# Minibinder replacements against a phage tail assembly protein

The target is a phage tail assembly protein, possibly a single domain of it.

Target sequence: MVSTPEGERYFPCVNISGEPEAYFRMSPEDWLQAEMQGEIMALVHSHPGGLPWLSEADRRLQVQSDLPWWLVCRGTIHKFRCVPHLTGRRFEHGVTDCYTLFRDAYHLAGIEMPDFHRGDDWWRHGQNLYLDNLEATGLYQVPLSSAQPGDVLLCCFGSSVPNHAAIYCGDSELLHHIPEQLSKRERYTDKWQRRTHSLWRHREWHASAFTGICNDLAAASTFV

Starting binder sequence: GYEGLSDYEVLELKKYNVRLLKSLPPTEENRKERDEAISIIKELVDLIMDPNYKPKPDDRYIR

The predicted pose of the binder on its target:
């Protein structure tokens, strides 16, 4: 898709992949023609008979291209923002923090979460952003014993108010982003268990949606 | 080649050459410079879309 002075336009491109069932590859000639028409705003890619999530190869190429990708699957367009890989992010409050990690992971799983304004140390100033907003955004509390991949773990770090969110990945692993650390996967050990407040599940979540997150985790590990 | 560049550097070099090409009228005076920019853009796009390309990490991912 290209933004032009006359509006947004689709430019058909040839898939030149040597393995077209496995990945998409646009020709340099088609790309250059699109560049000369305006600003490229998204790459459009199809999964005929495939799944509605970006593959490992798609995610790797998306991050390389630094563009939104629109995935056509079974007559529906699935729009994916170019979010950073879920692991290896530098922490910056309100930009690349624990909530942004959760929001971007859910985006890759096909669930768009709202972006909230977050003041520094909001839990010290009478705000309870997680507990006040999770139900309104589609999550409900579940027992810790029922944990499944994609559930959101709320944790307390130095506060009785939950101030941290992590994604349960199954197999006793969390995907999380703590200040002064790169985002990473970590085992759900006693230190996390002692800080656990509650566990939450999205109403639209189903087990296959975790595939979009797994594909990004695999793409990131290939390059580092 | 471009083997010494990160993902970010490859993208910025492609963007630079696209802007350069757009800034040059299609005159005979500019033909050589335009052809060079076109060649560079095509090489960088081919690299960006190569699933086997392994660029150097950049500051966005390492710390």
């Amino acid at each position: 898709m290209v933004s032009t002075p006359e509006g947004e336009r689709y430019f058909p491109c040839v898939n030149i992949s040597g393995e077209p069932e496995a990945y998409f590859r646009m020709s340099p000639e088609d790309w250059l023609q699109a560049e000369m028409q305006g600003e490229i705003m998204a790459l459009v890619h199809s999964h005929p008979g495939g799944l509605p999530w970006l593959s490992e190869a798609d995610r790797r190429l998306q991050v390389q291209s630094d563009l939104p990708w629109w995935l056509v699957c079974r007559g529906t367009i699935h729009k994916f923002r170019c979010v950073p890989h879920l692991t290896g992010r530098r922490f910056e409050h309100g930009v690349t923090d624990c909530y942004t990690l959760f929001r971007d992971a859910y985006h890759l799983a096909g669930i768009e979460m709202p972006d909230f304004h977050r003041g520094d140390d909001w839990w010290r100033h009478g705000q309870n952003l997680y507990l006040d907003n999770l139900e309104a955004t589609g999550l409900y509390q579940v027992p810790l014993s029922s944990a499944q991949p994609g559930d959101v773990l709320l944790c307390c770090f130095g506060s009785s108010v939950p101030n941290h969110a992590a994604i349960y990945c199954g197999d006793s692993e969390l995907l999380h982003h703590i200040p002064e650390q790169l985002s990473k996967r970590e085992r759900y050990t006693d230190k996390w268990q002692r800080r656990t407040h509650s566990l939450w599940r999205h109403r639209e979540w189903h087990a296959s949606a975790f595939t979009g997150i797994c594909n990004d985790l695999a793409a990131a590990s290939t390059f580092v | 080649g471009y083997e010494g560049l990160s993902d970010y550097e490859v993208l910025e070099l492609k963007k630079y050459n696209v802007r350069l090409l757009k800034s040059l009228p299609p005159t005979e005076e500019n033909r050589k410079e335009r052809d060079e920019a076109i060649s560079i853009i095509k090489e960088l796009v081919d690299l960006i879309m190569d699933p086997n390309y392994k660029p150097k990490p950049d500051d966005r991912y390492i710390r």

All structures and binding outcomes here are computed, and none has been measured.

## I48V

The binder's I48, in helix 2, rests against target S65 and makes a backbone hydrogen bond to target Q64. Carrying I48V, the binder is predicted to attach less firmly than the starting design, which remains the current lead. The mutant cannot be placed reliably on the target. Valine is one carbon shorter and may fill this site less well.

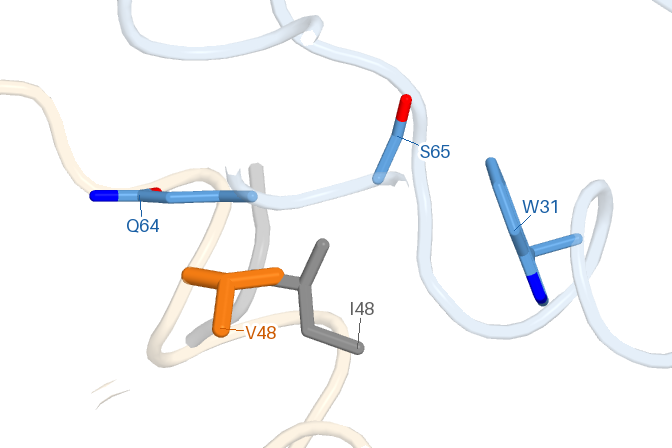
I48V beside target W31, Q64 and S65, with the old side chain gray, the new one orange and target residues blue. Only one of the repeated predictions is pictured each time, with dashes for its possible hydrogen bonds; some don't hold up in repeat predictions, and the text doesn't count them.

## I48Q

This replacement puts a polar amide at the same position, where isoleucine meets target Q64 and S65. Computationally, the mutant binds less well than the current lead. Q48 hydrogen-bonds to the target's Q64 backbone but leaves S65, and the salt bridge from binder K14 to target E35 disappears. Together with the valine result, this suggests that both the size and the nonpolar character of isoleucine matter.

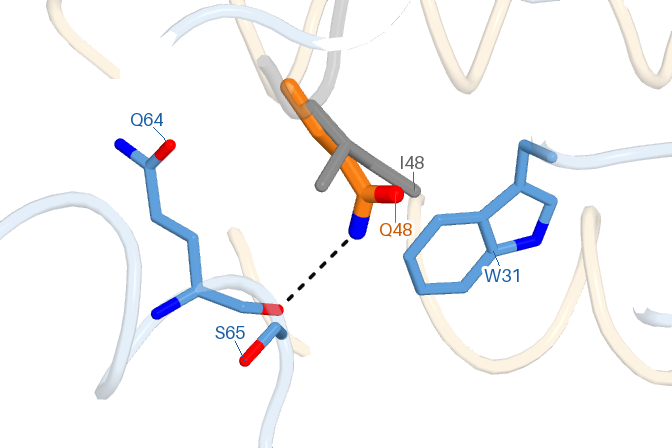
I48Q with target W31, Q64 and S65.

## K14E/K54R

Binder K14, in helix 1, forms a salt bridge with target E35, while the loop residue K54 only grazes target F223. The predicted effect of K14E/K54R on binding is strongly unfavorable, and no dependable binding mode emerges. Placing a negative charge opposite E35 is the likelier cause, although neither replacement is tested alone.

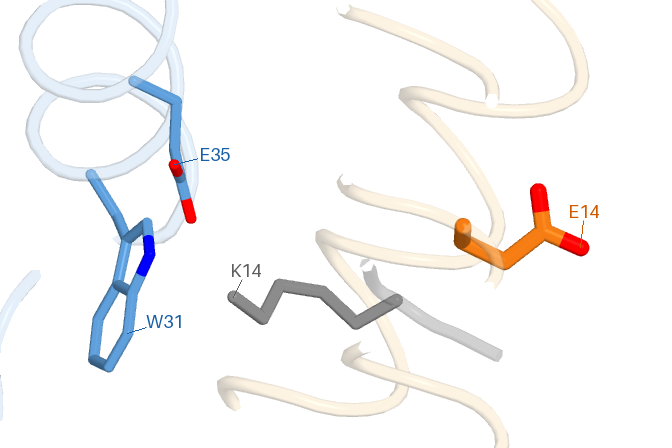
K14E, laid onto the earlier design's pose, with target W31 and E35.

## V18N/I38H

Binder V18 in helix 1 lies against target E35, and I38 in helix 2 against target L32. When V18N/I38H is modeled, the complex is greatly destabilized and its arrangement becomes uncertain. Both replacements exchange hydrophobic side chains for polar ones, which are probably costly to bury, but their contributions cannot be separated.

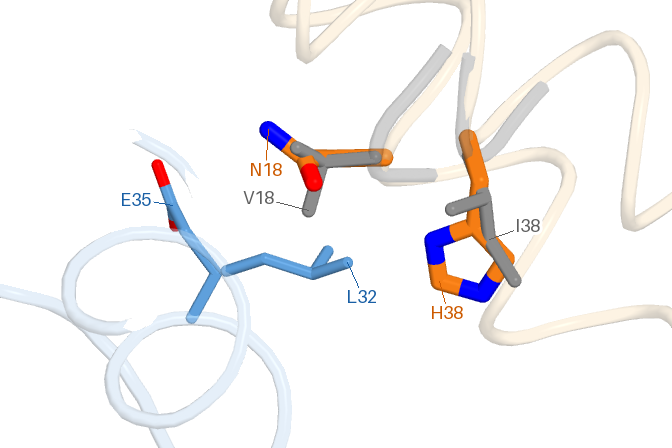
V18N/I38H, laid onto the earlier design's pose, with target L32 and E35.

## V45A/R60K

Binder V45, in helix 2, contacts target P28 and W31, and binder R60, in helix 3, brushes target G88. With V45A/R60K, the binder is expected to attach about as firmly as the current lead, which is retained. A45 keeps W31 but loses P28, and K60 lightly touches target R90. Binder K14 now reaches W31, perhaps offsetting the smaller side chain at 45.

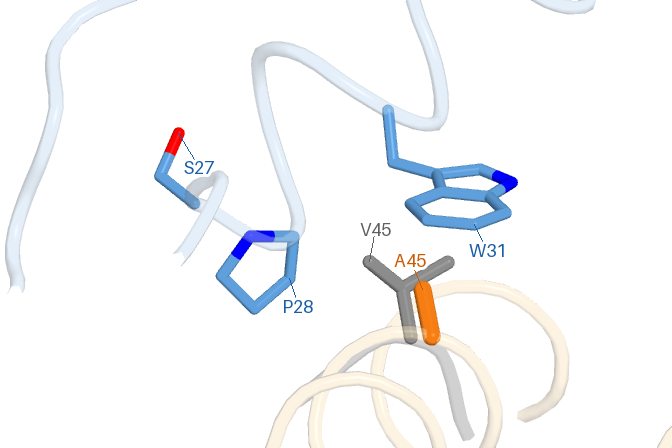
V45A with target S27, P28 and W31.

## D46N/P55G

Binder D46, in helix 2, lies against target P28 and engages target R25 through a salt bridge and a backbone hydrogen bond. P55, in the following loop, rests on target F223. In the computation, D46N/P55G binds better than the starting design and becomes the current lead.

N46 keeps the backbone bond and the P28 contact without the salt bridge, and G55 has no lasting partner. Elsewhere, binder I48 gains target W31 and binder D50 makes a backbone hydrogen bond to target Q64. A better seating of helix 2 may outweigh the losses, though this pair alone does not show which replacement is responsible.

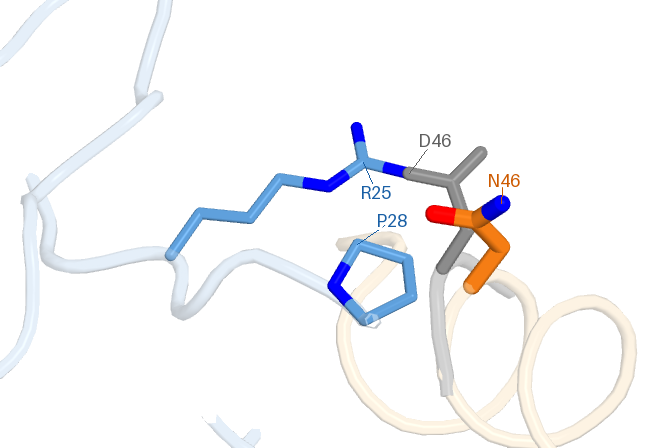
D46N with target R25 and P28.

## I62Y

Binder I62, in the C-terminal tail, makes only glancing contact with target G88, R90 and L182. The modeled effect of I62Y on binding is neutral, so the lead keeps isoleucine. The tyrosine settles against target R89, but a contact made from a probably mobile tail may be worth little.

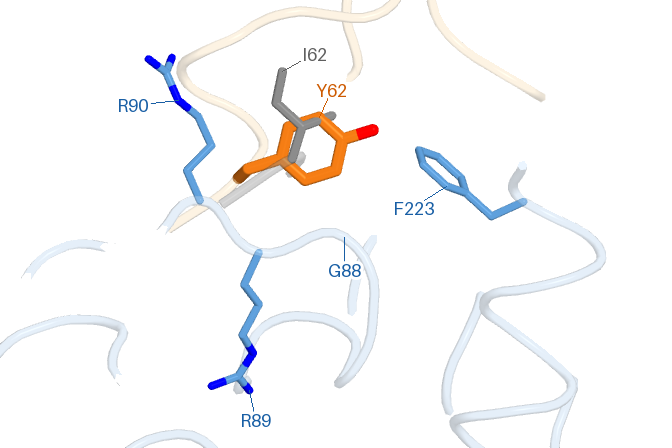
I62Y with target G88, R89, R90 and F223.

## L11I/V18I

In binder helix 1, L11 contacts target S65 and D66, and V18 contacts target E35. Modeling L11I/V18I gives a less stable complex than the current lead. I11 retains only D66, while I18 stays on E35. Binder I48 also loses target W31, and binder M49 loses target L43. Altered branching or bulk on helix 1 may disturb how the neighboring helix sits.

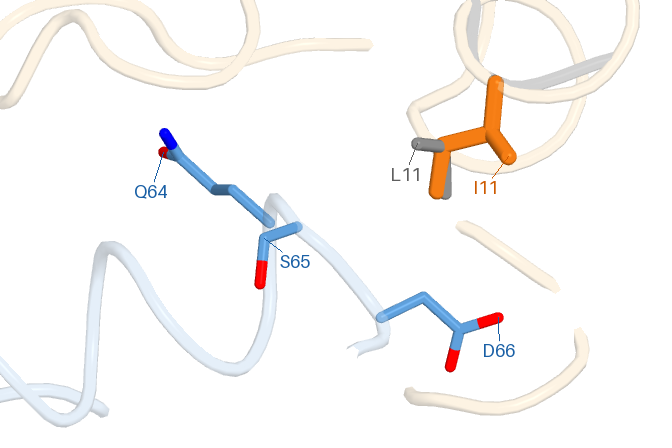
L11I with target Q64, S65 and D66.

## D7M

Binder D7, early in helix 1, scarcely reaches target Q64. Carrying D7M, the binder is predicted to attach more firmly, and this mutant becomes the current lead. M7 lies against Q64 and binder K14 gains target W31, although binder M49 loses target L43 and its backbone bond to target R25. A long, uncharged side chain probably covers this edge of the interface better than a short carboxylate.

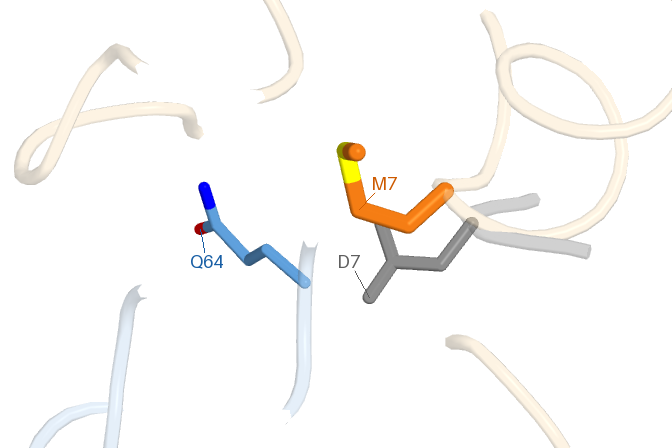
D7M with target Q64.

## I41T/Y61F

Binder I41, in helix 2, contacts target L32, and Y61, in helix 3, contacts target H85. Computationally, I41T/Y61F binds far less well than the current lead, with no trustworthy placement on the target. Threonine shrinks a hydrophobic contact and makes it more polar, while phenylalanine lacks the tyrosine hydroxyl. Either change could account for the loss.

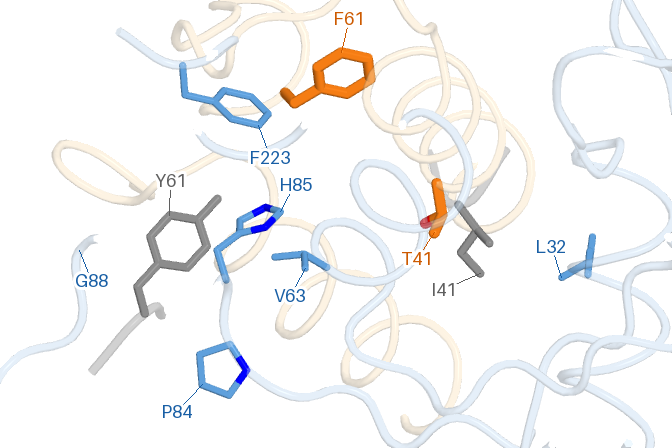
I41T/Y61F, laid onto the earlier design's pose, with target L32, V63, P84, H85, G88 and F223.

## N46D

Binder N46 rests against target P28 in the current lead, and N46D restores the starting residue. The predicted effect on binding is strongly unfavorable. D46 still touches P28 but does not recover its salt bridge with target R25. The binder shifts, and its M49 loses target F24. In this background the neutral amide is clearly favored, possibly because an unpaired charge is costly here, which suggests that D46N contributed to the earlier gain.

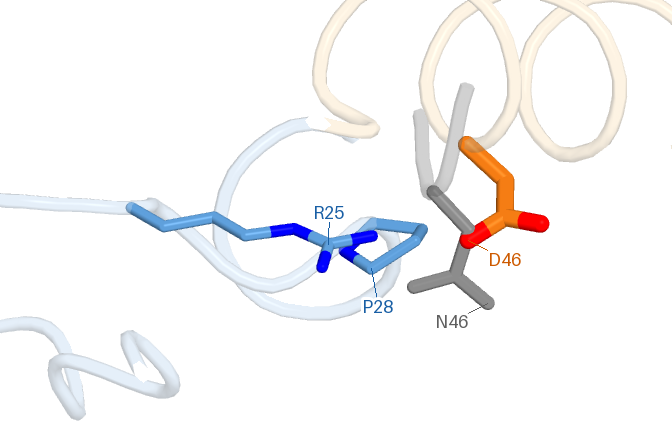
N46D with target R25 and P28.

## P51K/R63Q

The binder's loop residue P51 contacts target L61, and its terminal R63 skims target P84 and R89. When P51K/R63Q is modeled, the stability of the complex is essentially unaffected, and the lead stands. K51 keeps L61 and adds target Y23 and a backbone hydrogen bond to target R60, while Q63 grazes target F223. The contacts do not explain why these additions bring no gain.

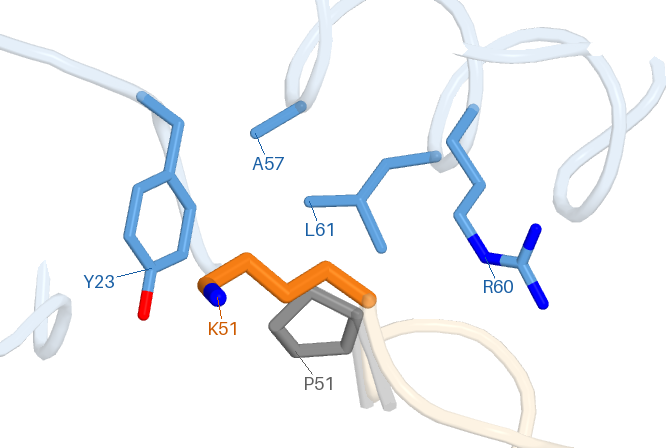
P51K with target Y23, A57, R60 and L61.

## K42Y

Binder K42, in helix 2, lies against target P28 and E29 and forms a salt bridge with the latter. With K42Y, the binder is expected to attach with about equal firmness, and lysine is kept. Y42 touches P28, E29 and L32 of the target, and binder L21 also reaches L32. The added hydrophobic contact plausibly balances the lost charge pair.

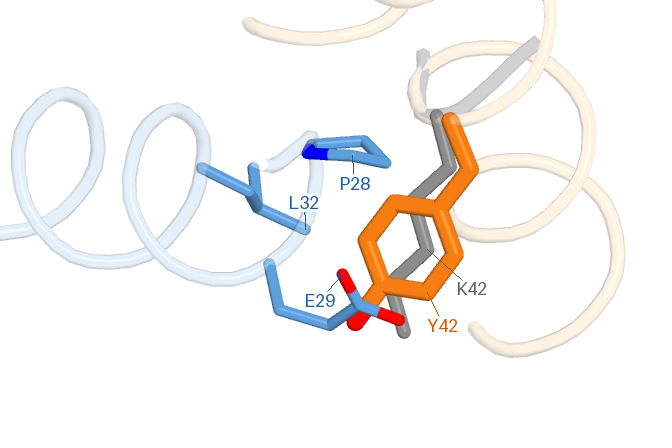
K42Y with target P28, E29 and L32.

## Y53R

The binder's loop residue Y53 has only faint contact with target Q64 and F223. Computationally, Y53R binds comparably to the current lead and is not adopted. R53 remains marginal to Q64, while binder M49 regains its backbone bond to target R25 and loses target F24. The side chain at 53 seems to contribute little directly.

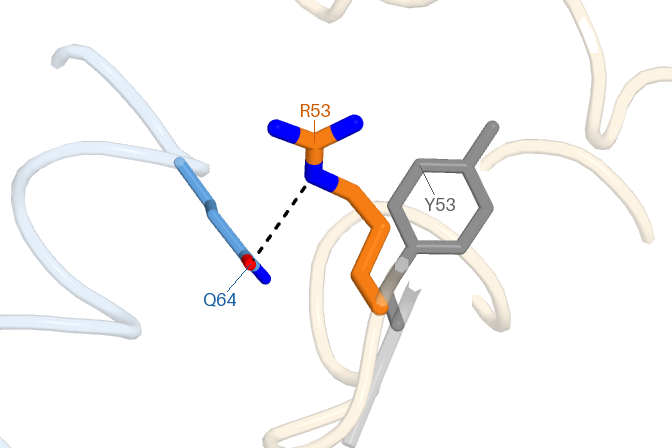
Y53R with target Q64.

## R63Y

Binder R63, the last residue, lies at the fringe of target P84 and R89. The predicted effect of R63Y is neutral, leaving the lead unchanged. Y63 leans on target R90, but as at position 62, an aromatic contact from the tail appears to add little.

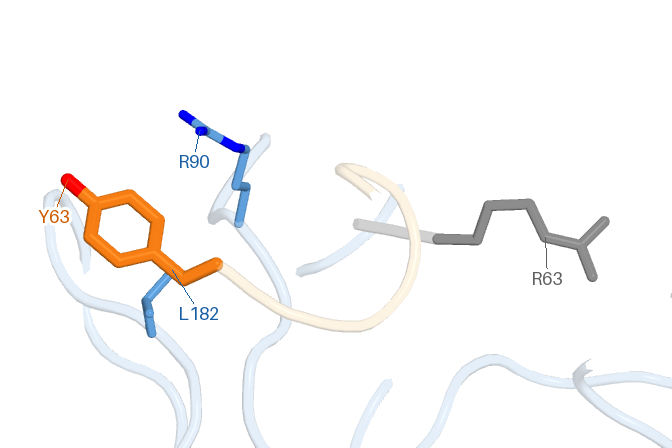
R63Y with target R90 and L182, the old binder laid onto the new pose.

## V45Y/Y53H

Binder V45 sits against target P28 and W31, while Y53 just reaches target Q64 and F223. When V45Y/Y53H is modeled, the complex is greatly destabilized. Y45 spreads over target M26, S27, P28 and W31 and hydrogen-bonds to the M26 backbone, and H53 remains peripheral. However, binder K14 and I48 both lose W31, and binder N46 loses P28. The large ring may wedge its neighbors away, although a contribution from Y53H is not excluded.

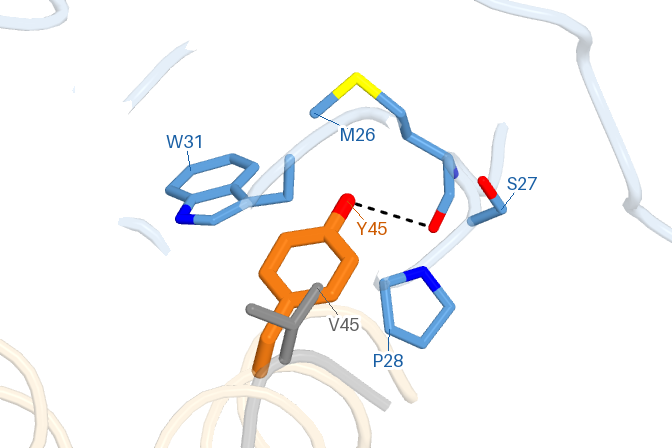
V45Y with target M26, S27, P28 and W31.

## Y53R/G55P

In the binder's loop, Y53 skims target Q64 and F223, and G55 has no persistent target contact. Carrying Y53R/G55P, the binder is predicted to attach more firmly, and the mutant becomes the current lead.

R53 stays marginal, but the restored P55 rests on target T222 and F223. Binder D59 also gains F223, and binder R60 hydrogen-bonds to the backbone of target T87 and A220, while binder L11 loses target S65. Since Y53R alone is neutral, the gain probably comes from proline, alone or together with R53. Its ring may stiffen the loop and position helix 3.

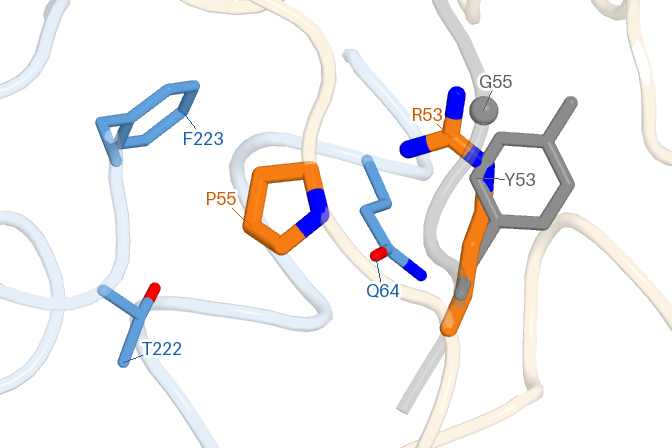
Y53R/G55P with target Q64, T222 and F223, the old binder laid onto the new pose.

## I48M/P55W

Binder I48 contacts target W31 and S65 and makes a backbone hydrogen bond to target Q64, while P55 lies on target T222 and F223. Computationally, I48M/P55W binds far less well than the current lead and is set aside. M48 preserves the isoleucine's contacts and adds packing with Q64. W55 touches F223 and hydrogen-bonds to Q64, but leaves T222. Binder K14 loses target W31, D59 loses F223, and binder R60 loses its bond to target T87. Removing proline may unsettle helix 3, though methionine could also be responsible.

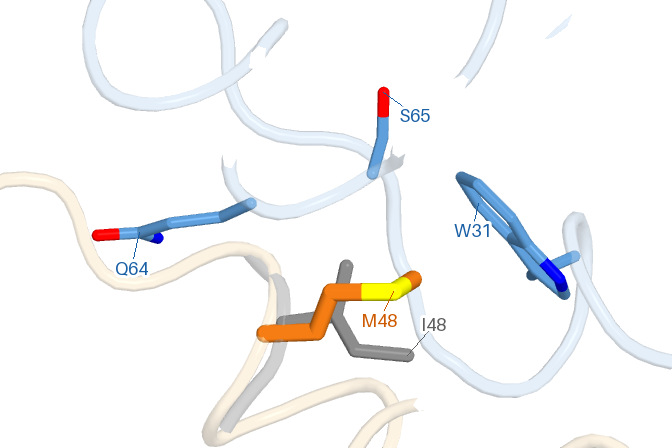
I48M with target W31, Q64 and S65.

## Final design

The best design is the Y53R/G55P mutant, which differs from the start by D7M/D46N/Y53R, with position 55 back at proline. It is predicted to bind far better than the starting design, and its interface is modeled with confidence.

Final binder sequence: GYEGLSMYEVLELKKYNVRLLKSLPPTEENRKERDEAISIIKELVNLIMDPNRKPKPDDRYIR

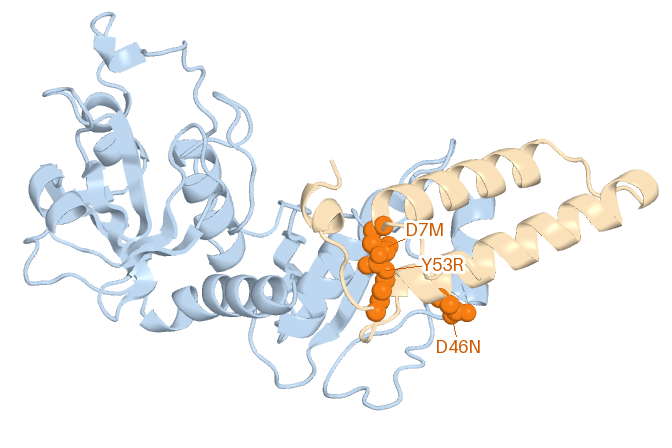
The final complex, with the target pale blue, the binder pale orange and side chains that differ from the start as orange spheres.

## What the predictions favor against this target

The predictions favor a closely fitted, largely hydrophobic face against the target helix bearing P28, W31, L32, E35 and M36. The binder supplies V18, L21, I38, I41, V45 and I48, with M49 extending onto target F24, R25 and M26. Isoleucine is preferred to valine or glutamine at 48, and a small side chain appears to suit 45. Binder K14 provides a positive partner for target E35, and binder K22 hydrogen-bonds to the backbone of target E35 and G38. Position 42 accepts lysine or tyrosine.

Around this core, the binder is predicted to benefit from methionine at 7 against target Q64, neutral asparagine at 46 beside target P28, and probably proline at 55 against target T222 and F223. With that proline in place, binder R60 and Y61 hydrogen-bond to the target backbone at T87, A220 and G88. The replacements tried at 51, 62 and 63 change little, as does Y53R alone.

The models argue against restoring aspartate at 46. Evidence from paired replacements also cautions against a negative charge at 14, polar residues at 18, 38 or 41, and large aromatics at 45 or 55. Extra contacts from a single side chain bring no predicted benefit when its neighbors lose their hold on the target.